Target, a zinc-binding protein from Clostridia (possibly a single domain of it): MSSEEKVPCEVSSKKVIGLLPCSGACNVGMMTTKCVVRIAQKHDNINFVCSLGIPLGIESIVNNARKSEYYAAINGCKVACATKALKSIDMTPDAEIIVTEDIGIKKNKDYSDENGLDMLVSRVESLIKS

Starting binder, a nanobody (VHH): QVQLQESGGGLVQAGGSLRLSCTYSGQPFPPVYMGWFRQAPGKERETVATIKMVVGTTQYADAVKGRFTISRDNAKDTVYLEMNSLKPEDTAVYYCASSDFTLKGGRYDNWGQGTQVTVSS

Backbone model:
């Protein structure tokens, strides 16, 4: 279905935005994956690849990741795993955010704690609309 | 949509002081970075000072170190530039800018309209 939807002549082509979340085992890490899922379900120009496939060097996943014209790393904590994953394949993200450091949400182990998720979605969504 | 509004520019004698203010609005949370930039006629825009809004880390251009201070008041959604010991070379339009991300190249993607600072000798 989505592969049939080539850019129509009347609508300017949106660039494909790669979003790589953290998949860590904490509120802020899970929040980044929840954020990317919400955005990918809402927008047709999102490249969301397997975060583990990147540092593992899985060829098909790395090739898919490189199709994005713009890449954002969405990290939960200061370890910055999504940023490091992109760098492991010689990609520097065009935009980076670290939820704990840049937004100030405190890390905890309550995976259902979504405090800050709506704010994160709003910020990341601003990258999509430009 | 984030909007930035500068204030506090004007005419001042060399050796004098000014304080610029920049208020952000249009979102319920602060930007990740804010900064002051300046552009004199016929020159490229240059970085003056930057601040990371949550942690407070600052950076300054060499030409202004020791004379200018960037600060923020997150409760007032405002960033300040205290400019002391002003020189005619500081004459420029001063711009406030913000970014909601760490952008490649250190770029800023939201800009104010600018405020004129003129330092007479």
């Amino acid at each position: 279905m989505s592969s049939e939807e080539k850019v129509p002549c009347e609508v300017s082509s949106k660039k494909v935005i790669g979003l790589l979340p953290c998949s860590g085992a904490c509120n802020v890490g899970m929040m980044t994956t929840k954020c990317v899922v919400r955005i990918a379900q809402k927008h047709d120009n999102i490249n969301f690849v397997c975060s583990l496939g990147i540092p593992l060097g899985i060829e098909s996943i790395v090739n898919n990741a490189r199709k994005s014209e713009y890449y954002a790393a969405i990290n939960g904590c200061k370890v910055a795993c999504a940023t490091k994953a992109l760098k492991s394949i010689d990609m520097t993200p065009d935009a980076e955010i670290i939820v704990t450091e840049d937004i100030g949400i405190k890390k905890n182990k309550d995976y259902s704690d979504e405090n800050g998720l709506d704010m994160l979605v709003s910020r990341v969504e601003s990258l999509i609309k430009s | 949509q984030v909007q930035l509004q500068e204030s506090g520019g004007g005419l001042v004698q060399a050796g004098g002081s000014l304080r610029l203010s920049c208020t952000y609005s249009g979102q319920p949370f602060p930007p990740v970075y804010m900064g002051w930039f300046r552009q004199a006629p016929g020159k490229e825009r240059e970085t003056v000072a930057t601040i990371k809004m949550v942690v407070g880390t600052t950076q300054y251009a060499d030409a202004v170190k020791g004379r200018f201070t960037i600060s923020r008041d997150n409760a007032k959604d405002t960033v300040y530039l205290e400019m002391n010991s002003l020189k005619p070379e500081d004459t420029a339009v001063y711009y406030c800018a913000s970014s909601d991300f760490t952008l490649k190249g250190g770029r800023y993607d939201n800009w104010g309209q600018g405020t004129q600072v003129t330092v007479s000798s």

The target site comprised a strand (Ala95 to Ile98), the loop preceding it (Thr92 to Asp94) and helical residues, including Glu101 to Ile103 and a face running from Met119 to Leu127. The nanobody, numbered sequentially rather than by an antibody scheme, approached it with all three CDRs. Its CDR3 ran along the strand, forming backbone hydrogen bonds with target Asp94 and Glu96.

All structures, and all gains and losses reported here, were computational estimates rather than measurements. Each step edited the baseline, the best design up to that point.

Step 1 combined F29Q and V54I, and the predicted consequence for complex formation was a loss. In CDR1, Phe29 had rested against target Met119, Ser122 and Arg123. Gln29 kept Met119 and hydrogen-bonded to Arg123 but left Ser122. In CDR2, Ile54 retained the contact of Val54 with target Ile103 but not with Asp102. The hydrogen bond apparently did not repay the reduced packing, and the starting design remained the baseline.

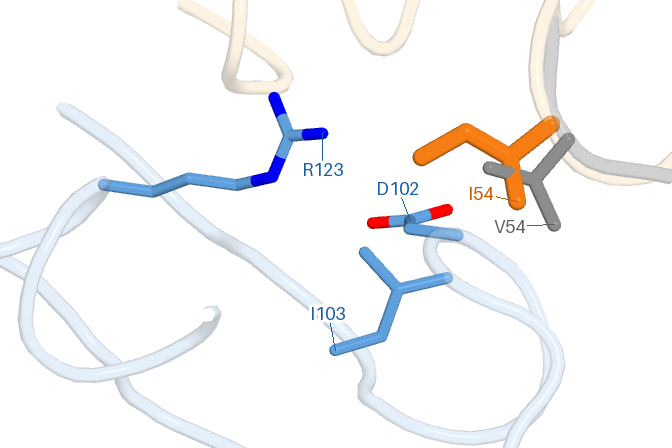
V54I near target Asp102, Ile103 and Arg123, with the old binder laid onto the new pose (old side chain gray, new orange, target residues blue). Only one of the repeated predictions is pictured each time, with dashes for its possible hydrogen bonds; the text follows the consensus of the predictions, so the two can differ.

In step 2, P30L, V32I and T102R made predicted binding stronger. CDR3 Arg102 kept the backbone pairing of Thr102 with target Glu96, lay against Glu96, Ile98 and Asp102, and formed a salt bridge with Asp102. In CDR1, Ile32 added target Ile97 to its Asp102 contact, while Leu30 preserved a backbone hydrogen bond to Arg123. Binder Asp100 traded its salt bridge with Arg123 for a backbone hydrogen bond, and Phe101 lost touch with Glu96. A long cation suits this acidic patch, although its contribution was not isolated. All three edits entered the baseline.

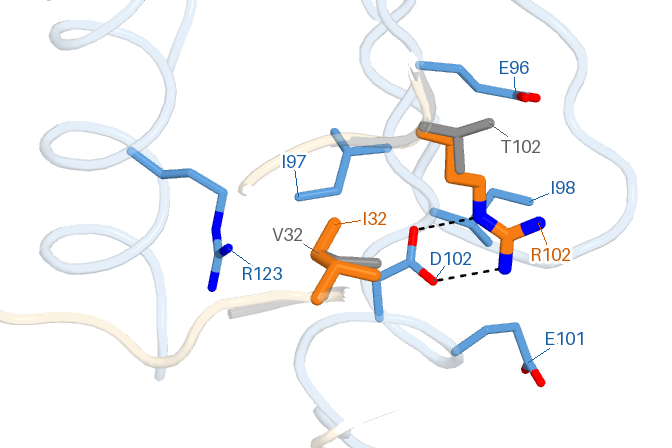
T102R and V32I beside target Glu96, Ile97, Ile98 and Asp102.

Step 3, F101N with L103R, was flagged for a large predicted affinity loss. The variant could not be placed reliably on the target. CDR3 Phe101 had contacted target Ala95, Ile97, Arg123, Val124 and Leu127, and Leu103 had covered Ala95. Both edits put polar groups against a largely nonpolar surface, a plausible cause. They were discarded.

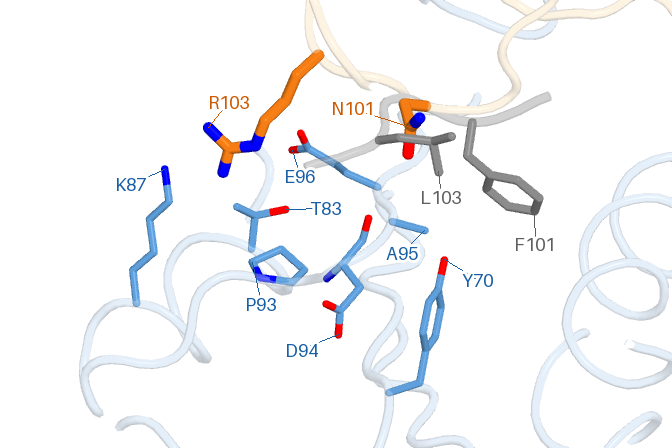
F101N and L103R, laid onto the earlier pose, near target Asp94, Ala95 and Glu96.

Step 4 concerned F29V, P31F and R102G, which badly hurt predicted binding. No dependable complex emerged. Gly102 had no side chain to bridge to target Asp102, Val29 offered the helix less surface, and a bulky ring replaced CDR1 Pro31, which had only grazed target Arg123. Any of these could have been responsible, and none was kept.

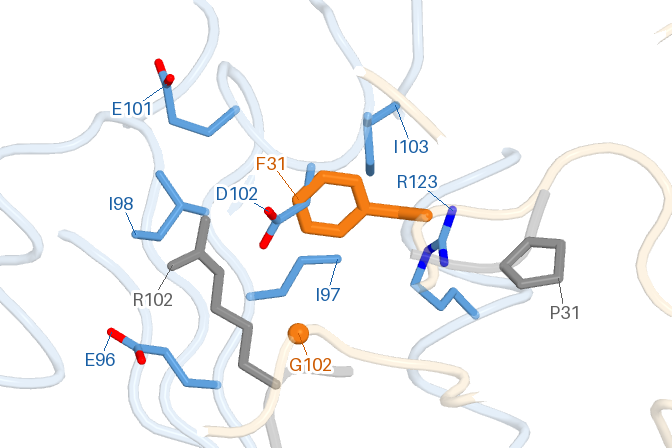
R102G and P31F, laid onto the earlier pose, near target Glu96, Asp102 and Arg123.

Our calculations indicated that F29P and P31L, in step 5, strongly disfavored complex formation. The binding mode became uncertain although CDR3 was untouched. Removing the Phe29 ring from target Met119, Ser122 and Arg123 may have sufficed, but relocating a proline could also have reshaped CDR1. The baseline stood.

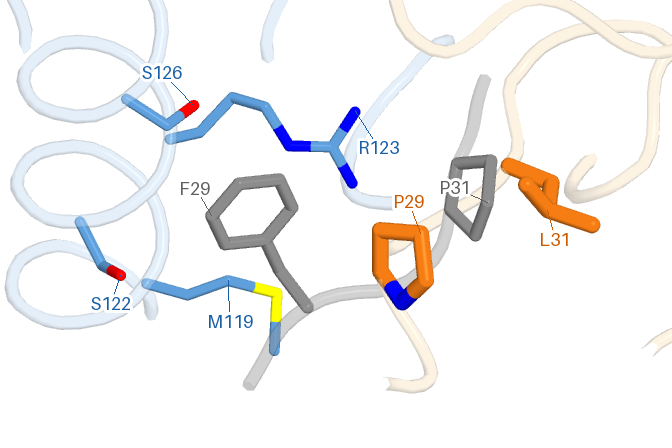
F29P and P31L beside target Met119, Ser122 and Arg123.

In step 6, the R102Y/R107S variant was predicted to perform far worse than the baseline. It had no well-defined pose and was dropped. CDR3 Arg107 had made no persistent target contact, so suspicion fell on Tyr102, which could not replace the salt bridge to target Asp102. An indirect role for Arg107 was not excluded.

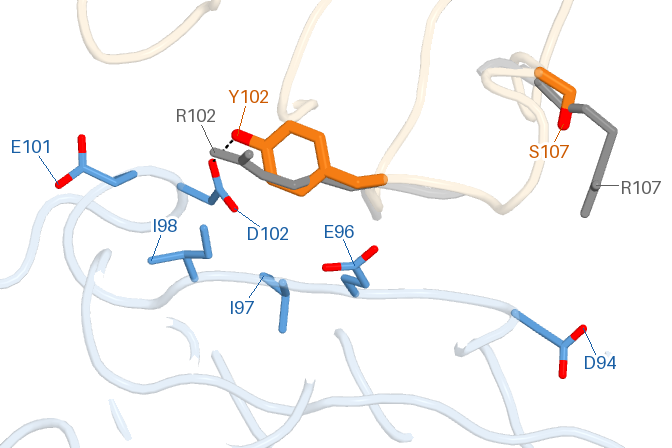
R102Y and R107S, with target Glu96, Ile98 and Asp102.

Step 7 introduced F101G, R102T and K104R, and the computed consequence was a large loss. The complex could not be modelled with confidence. Gly101 removed the ring from the target's nonpolar patch, and Thr102 removed the charge facing target Asp102. CDR3 Lys104 had contacted target Thr92 and held Asp94 through both backbone pairing and a salt bridge, and arginine kept its charge but altered its shape. The effects were inseparable, and the edits were rejected.

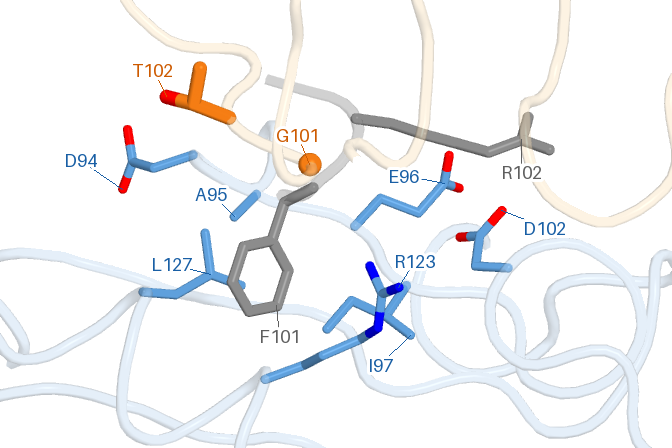
F101G and R102T near target Ala95, Ile97, Asp102 and Leu127.

In step 8, I32Q and L103V made predicted binding much weaker. No credible pose was obtained. Gln32 put a polar amide where isoleucine had met target Ile97 and Asp102, and the shorter, β-branched Val103 may have fitted target Ala95 less well than leucine. Neither was retained.

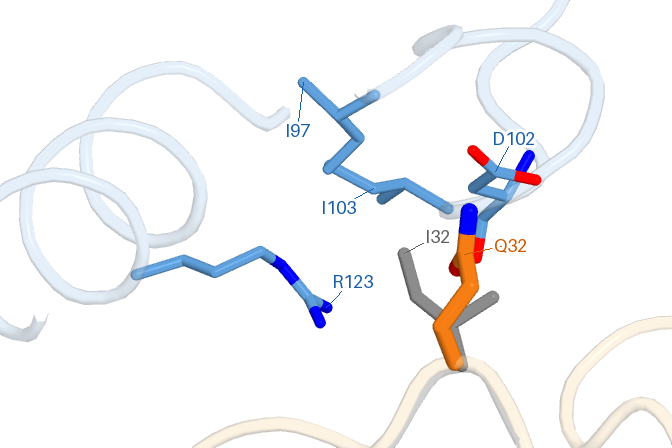
I32Q, laid onto the earlier pose, near target Ile97 and Asp102.

Step 9, comprising F29V, R102Y and K104R, was flagged for a severe predicted drop in affinity. Its placement was unresolved. The edits simultaneously altered the binder's contacts with the Arg123 helix, Asp102 and Asp94 of the target. Each had appeared in an earlier unfavorable combination, so no single cause could be assigned. The baseline was unchanged.

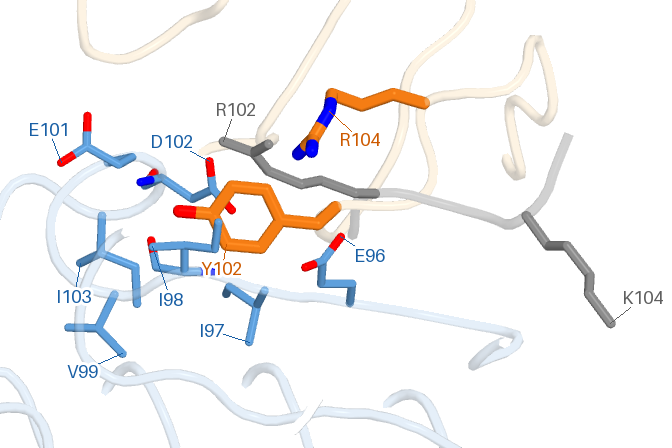
R102Y and K104R, laid onto the earlier pose, with target Glu96, Glu101 and Asp102.

Step 10 turned to I32V and V55K, which helped predicted binding. CDR2 Val55 had only brushed target Glu101, whereas Lys55 lay along it and formed a salt bridge. Restoring Val32 gave up target Ile97 but kept Asp102. The new charge pair was the likelier source of the gain, and the Ile97 contact appeared dispensable. Both edits were carried forward.

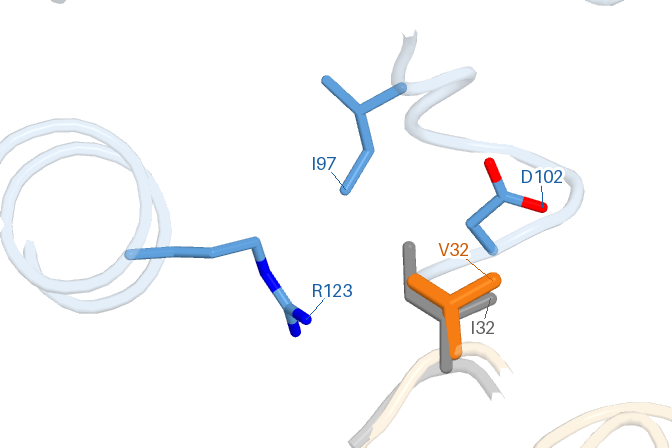
I32V beside target Ile97, Asp102 and Arg123.

Calculations for step 11 indicated that R102T and K104R strongly disfavored the complex. No reliable pose was found, and both were discarded. Thr102 forfeited the salt bridge to target Asp102, yet the starting design had been modelled on the target with threonine there. Arg104 may therefore have contributed by fitting Thr92 and Asp94 of the target poorly, although it was never tested alone.

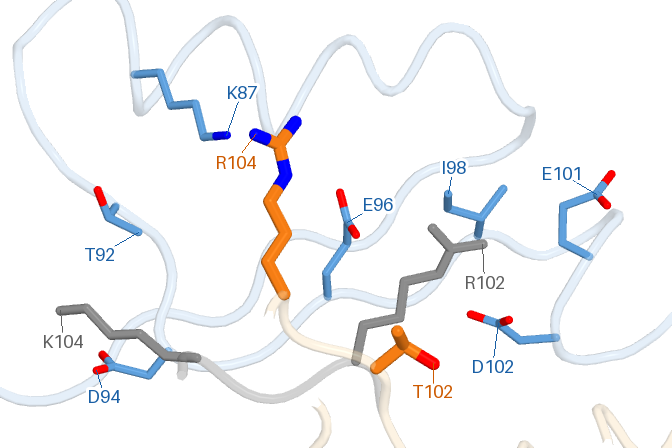
R102T and K104R near target Thr92, Asp94, Glu96 and Asp102.

The F29W/F101K variant of step 12 performed far below the baseline in the predictions. Its orientation on the target was uncertain. Lys101 brought a positive charge to the nonpolar patch, beside the like-charged target Arg123, while Trp29 may have been too large for its place on the helix. Both phenylalanines were kept.

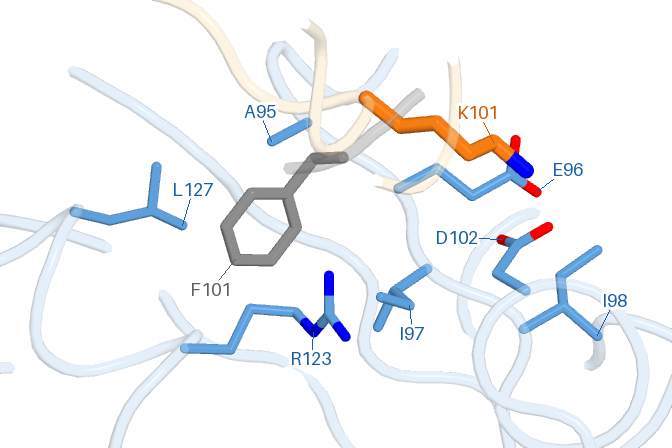
F101K, laid onto the earlier pose, near target Ala95, Ile97, Arg123 and Leu127.

Step 13 paired P28T with R102I, and the predicted consequence was a large loss. The model settled on no trustworthy complex. CDR1 Pro28 had made only marginal contact with target Met119, though it may have stiffened the loop. Ile102 offered hydrocarbon where arginine had complemented target Glu96 and Asp102, probably the greater cost. Neither edit was adopted.

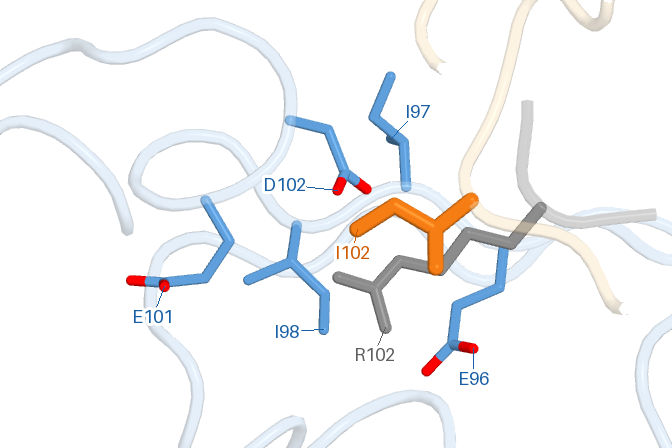
R102I, laid onto the earlier pose, near target Glu96, Ile98 and Asp102.

In step 14, K52H and D100L made predicted binding stronger. CDR2 His52 replaced the salt bridge of Lys52 to target Asp102 with a hydrogen bond. CDR3 Leu100 kept the backbone hydrogen bond to target Arg123, and binder Arg102 lost contact with Ile98. These contacts did not explain the gain, although Asp100 had already lost its salt bridge and its charge may have been expendable. The variant became the baseline.

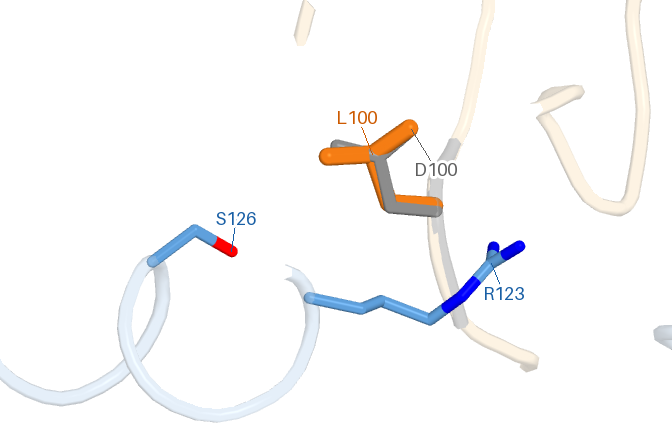
D100L beside target Arg123 and Ser126.

Step 15, F29A with R102K, was flagged for a large predicted affinity loss. Ala29 left target Ser122 and scarcely reached Arg123. Lys102 kept only the backbone pairing with target Glu96, losing the packing and the Asp102 salt bridge, which suggested that positive charge alone was insufficient. Binder Tyr33 gained a hydrogen bond to Asp102, but Leu30, Val54 and Lys55 lost their hydrogen bond, packing and salt bridge with target Arg123, Ile103 and Glu101, respectively. The edits were rejected.

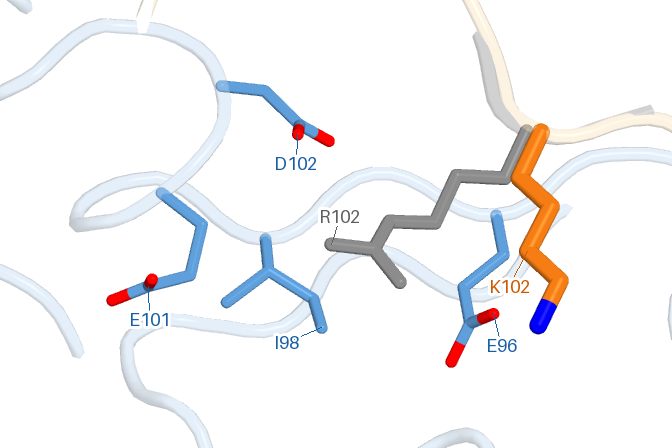
R102K near target Glu96, Ile98, Glu101 and Asp102.

Step 16 examined F29L and L100V, which greatly hurt predicted binding. Like phenylalanine, Leu29 rested against target Ser122 and Arg123. Val100 kept the backbone hydrogen bond to Arg123 and added packing against it. The contacts thus offered no explanation for the loss, and the baseline was retained.

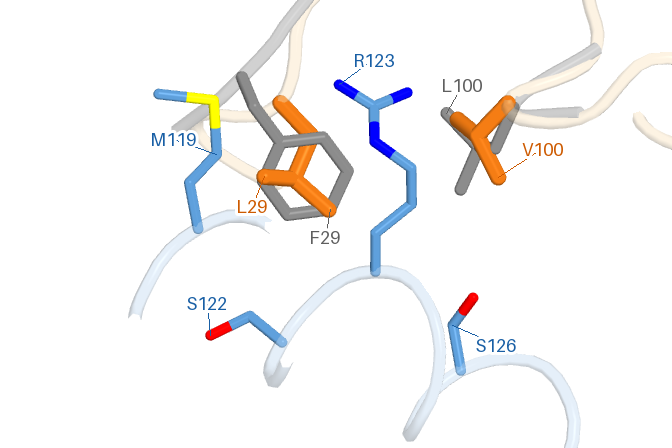
F29L and L100V beside target Met119, Ser122, Arg123 and Ser126.

The best design overall came from step 14 and carried P30L, K52H, V55K, D100L and T102R. It was predicted to bind far better than the starting nanobody, with a confidently modelled interface.

Final binder: QVQLQESGGGLVQAGGSLRLSCTYSGQPFLPVYMGWFRQAPGKERETVATIHMVKGTTQYADAVKGRFTISRDNAKDTVYLEMNSLKPEDTAVYYCASSLFRLKGGRYDNWGQGTQVTVSS

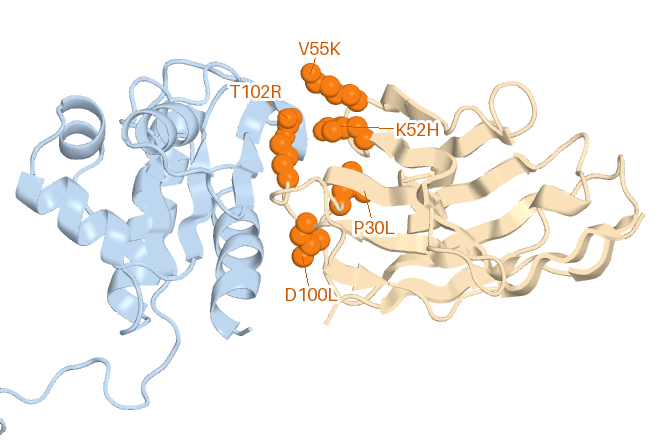
The final complex, with the target pale blue, the binder pale orange and side chains differing from the start as orange spheres.

For this target, the predictions favored a CDR3 paired through its backbone with target Asp94 and Glu96, with Phe101 on the nonpolar patch formed by Ala95, Ile97, Val124 and Leu127, and Leu103 over Ala95. The target's acidic residues were best met by binder Arg102 at Asp102, Lys104 at Asp94 and Lys55 at Glu101. Around target Asp102, the preferred binder also had a hydrogen-bonding His52 and small nonpolar side chains at 32 and 54. On the helix, the predictions favored binder Phe29 against Ser122 and Arg123, Pro28 against Met119, and backbone hydrogen bonds to Arg123 from positions 30 and 100, both leucine.

The predictions argued against replacing Phe29, Pro31 or Leu103, placing glycine or a polar residue at 101, or giving up Arg102. Even the charge-preserving swaps at 102 and 104 occurred only in poorer variants. Because every step changed several residues, these preferences were inferred from combinations.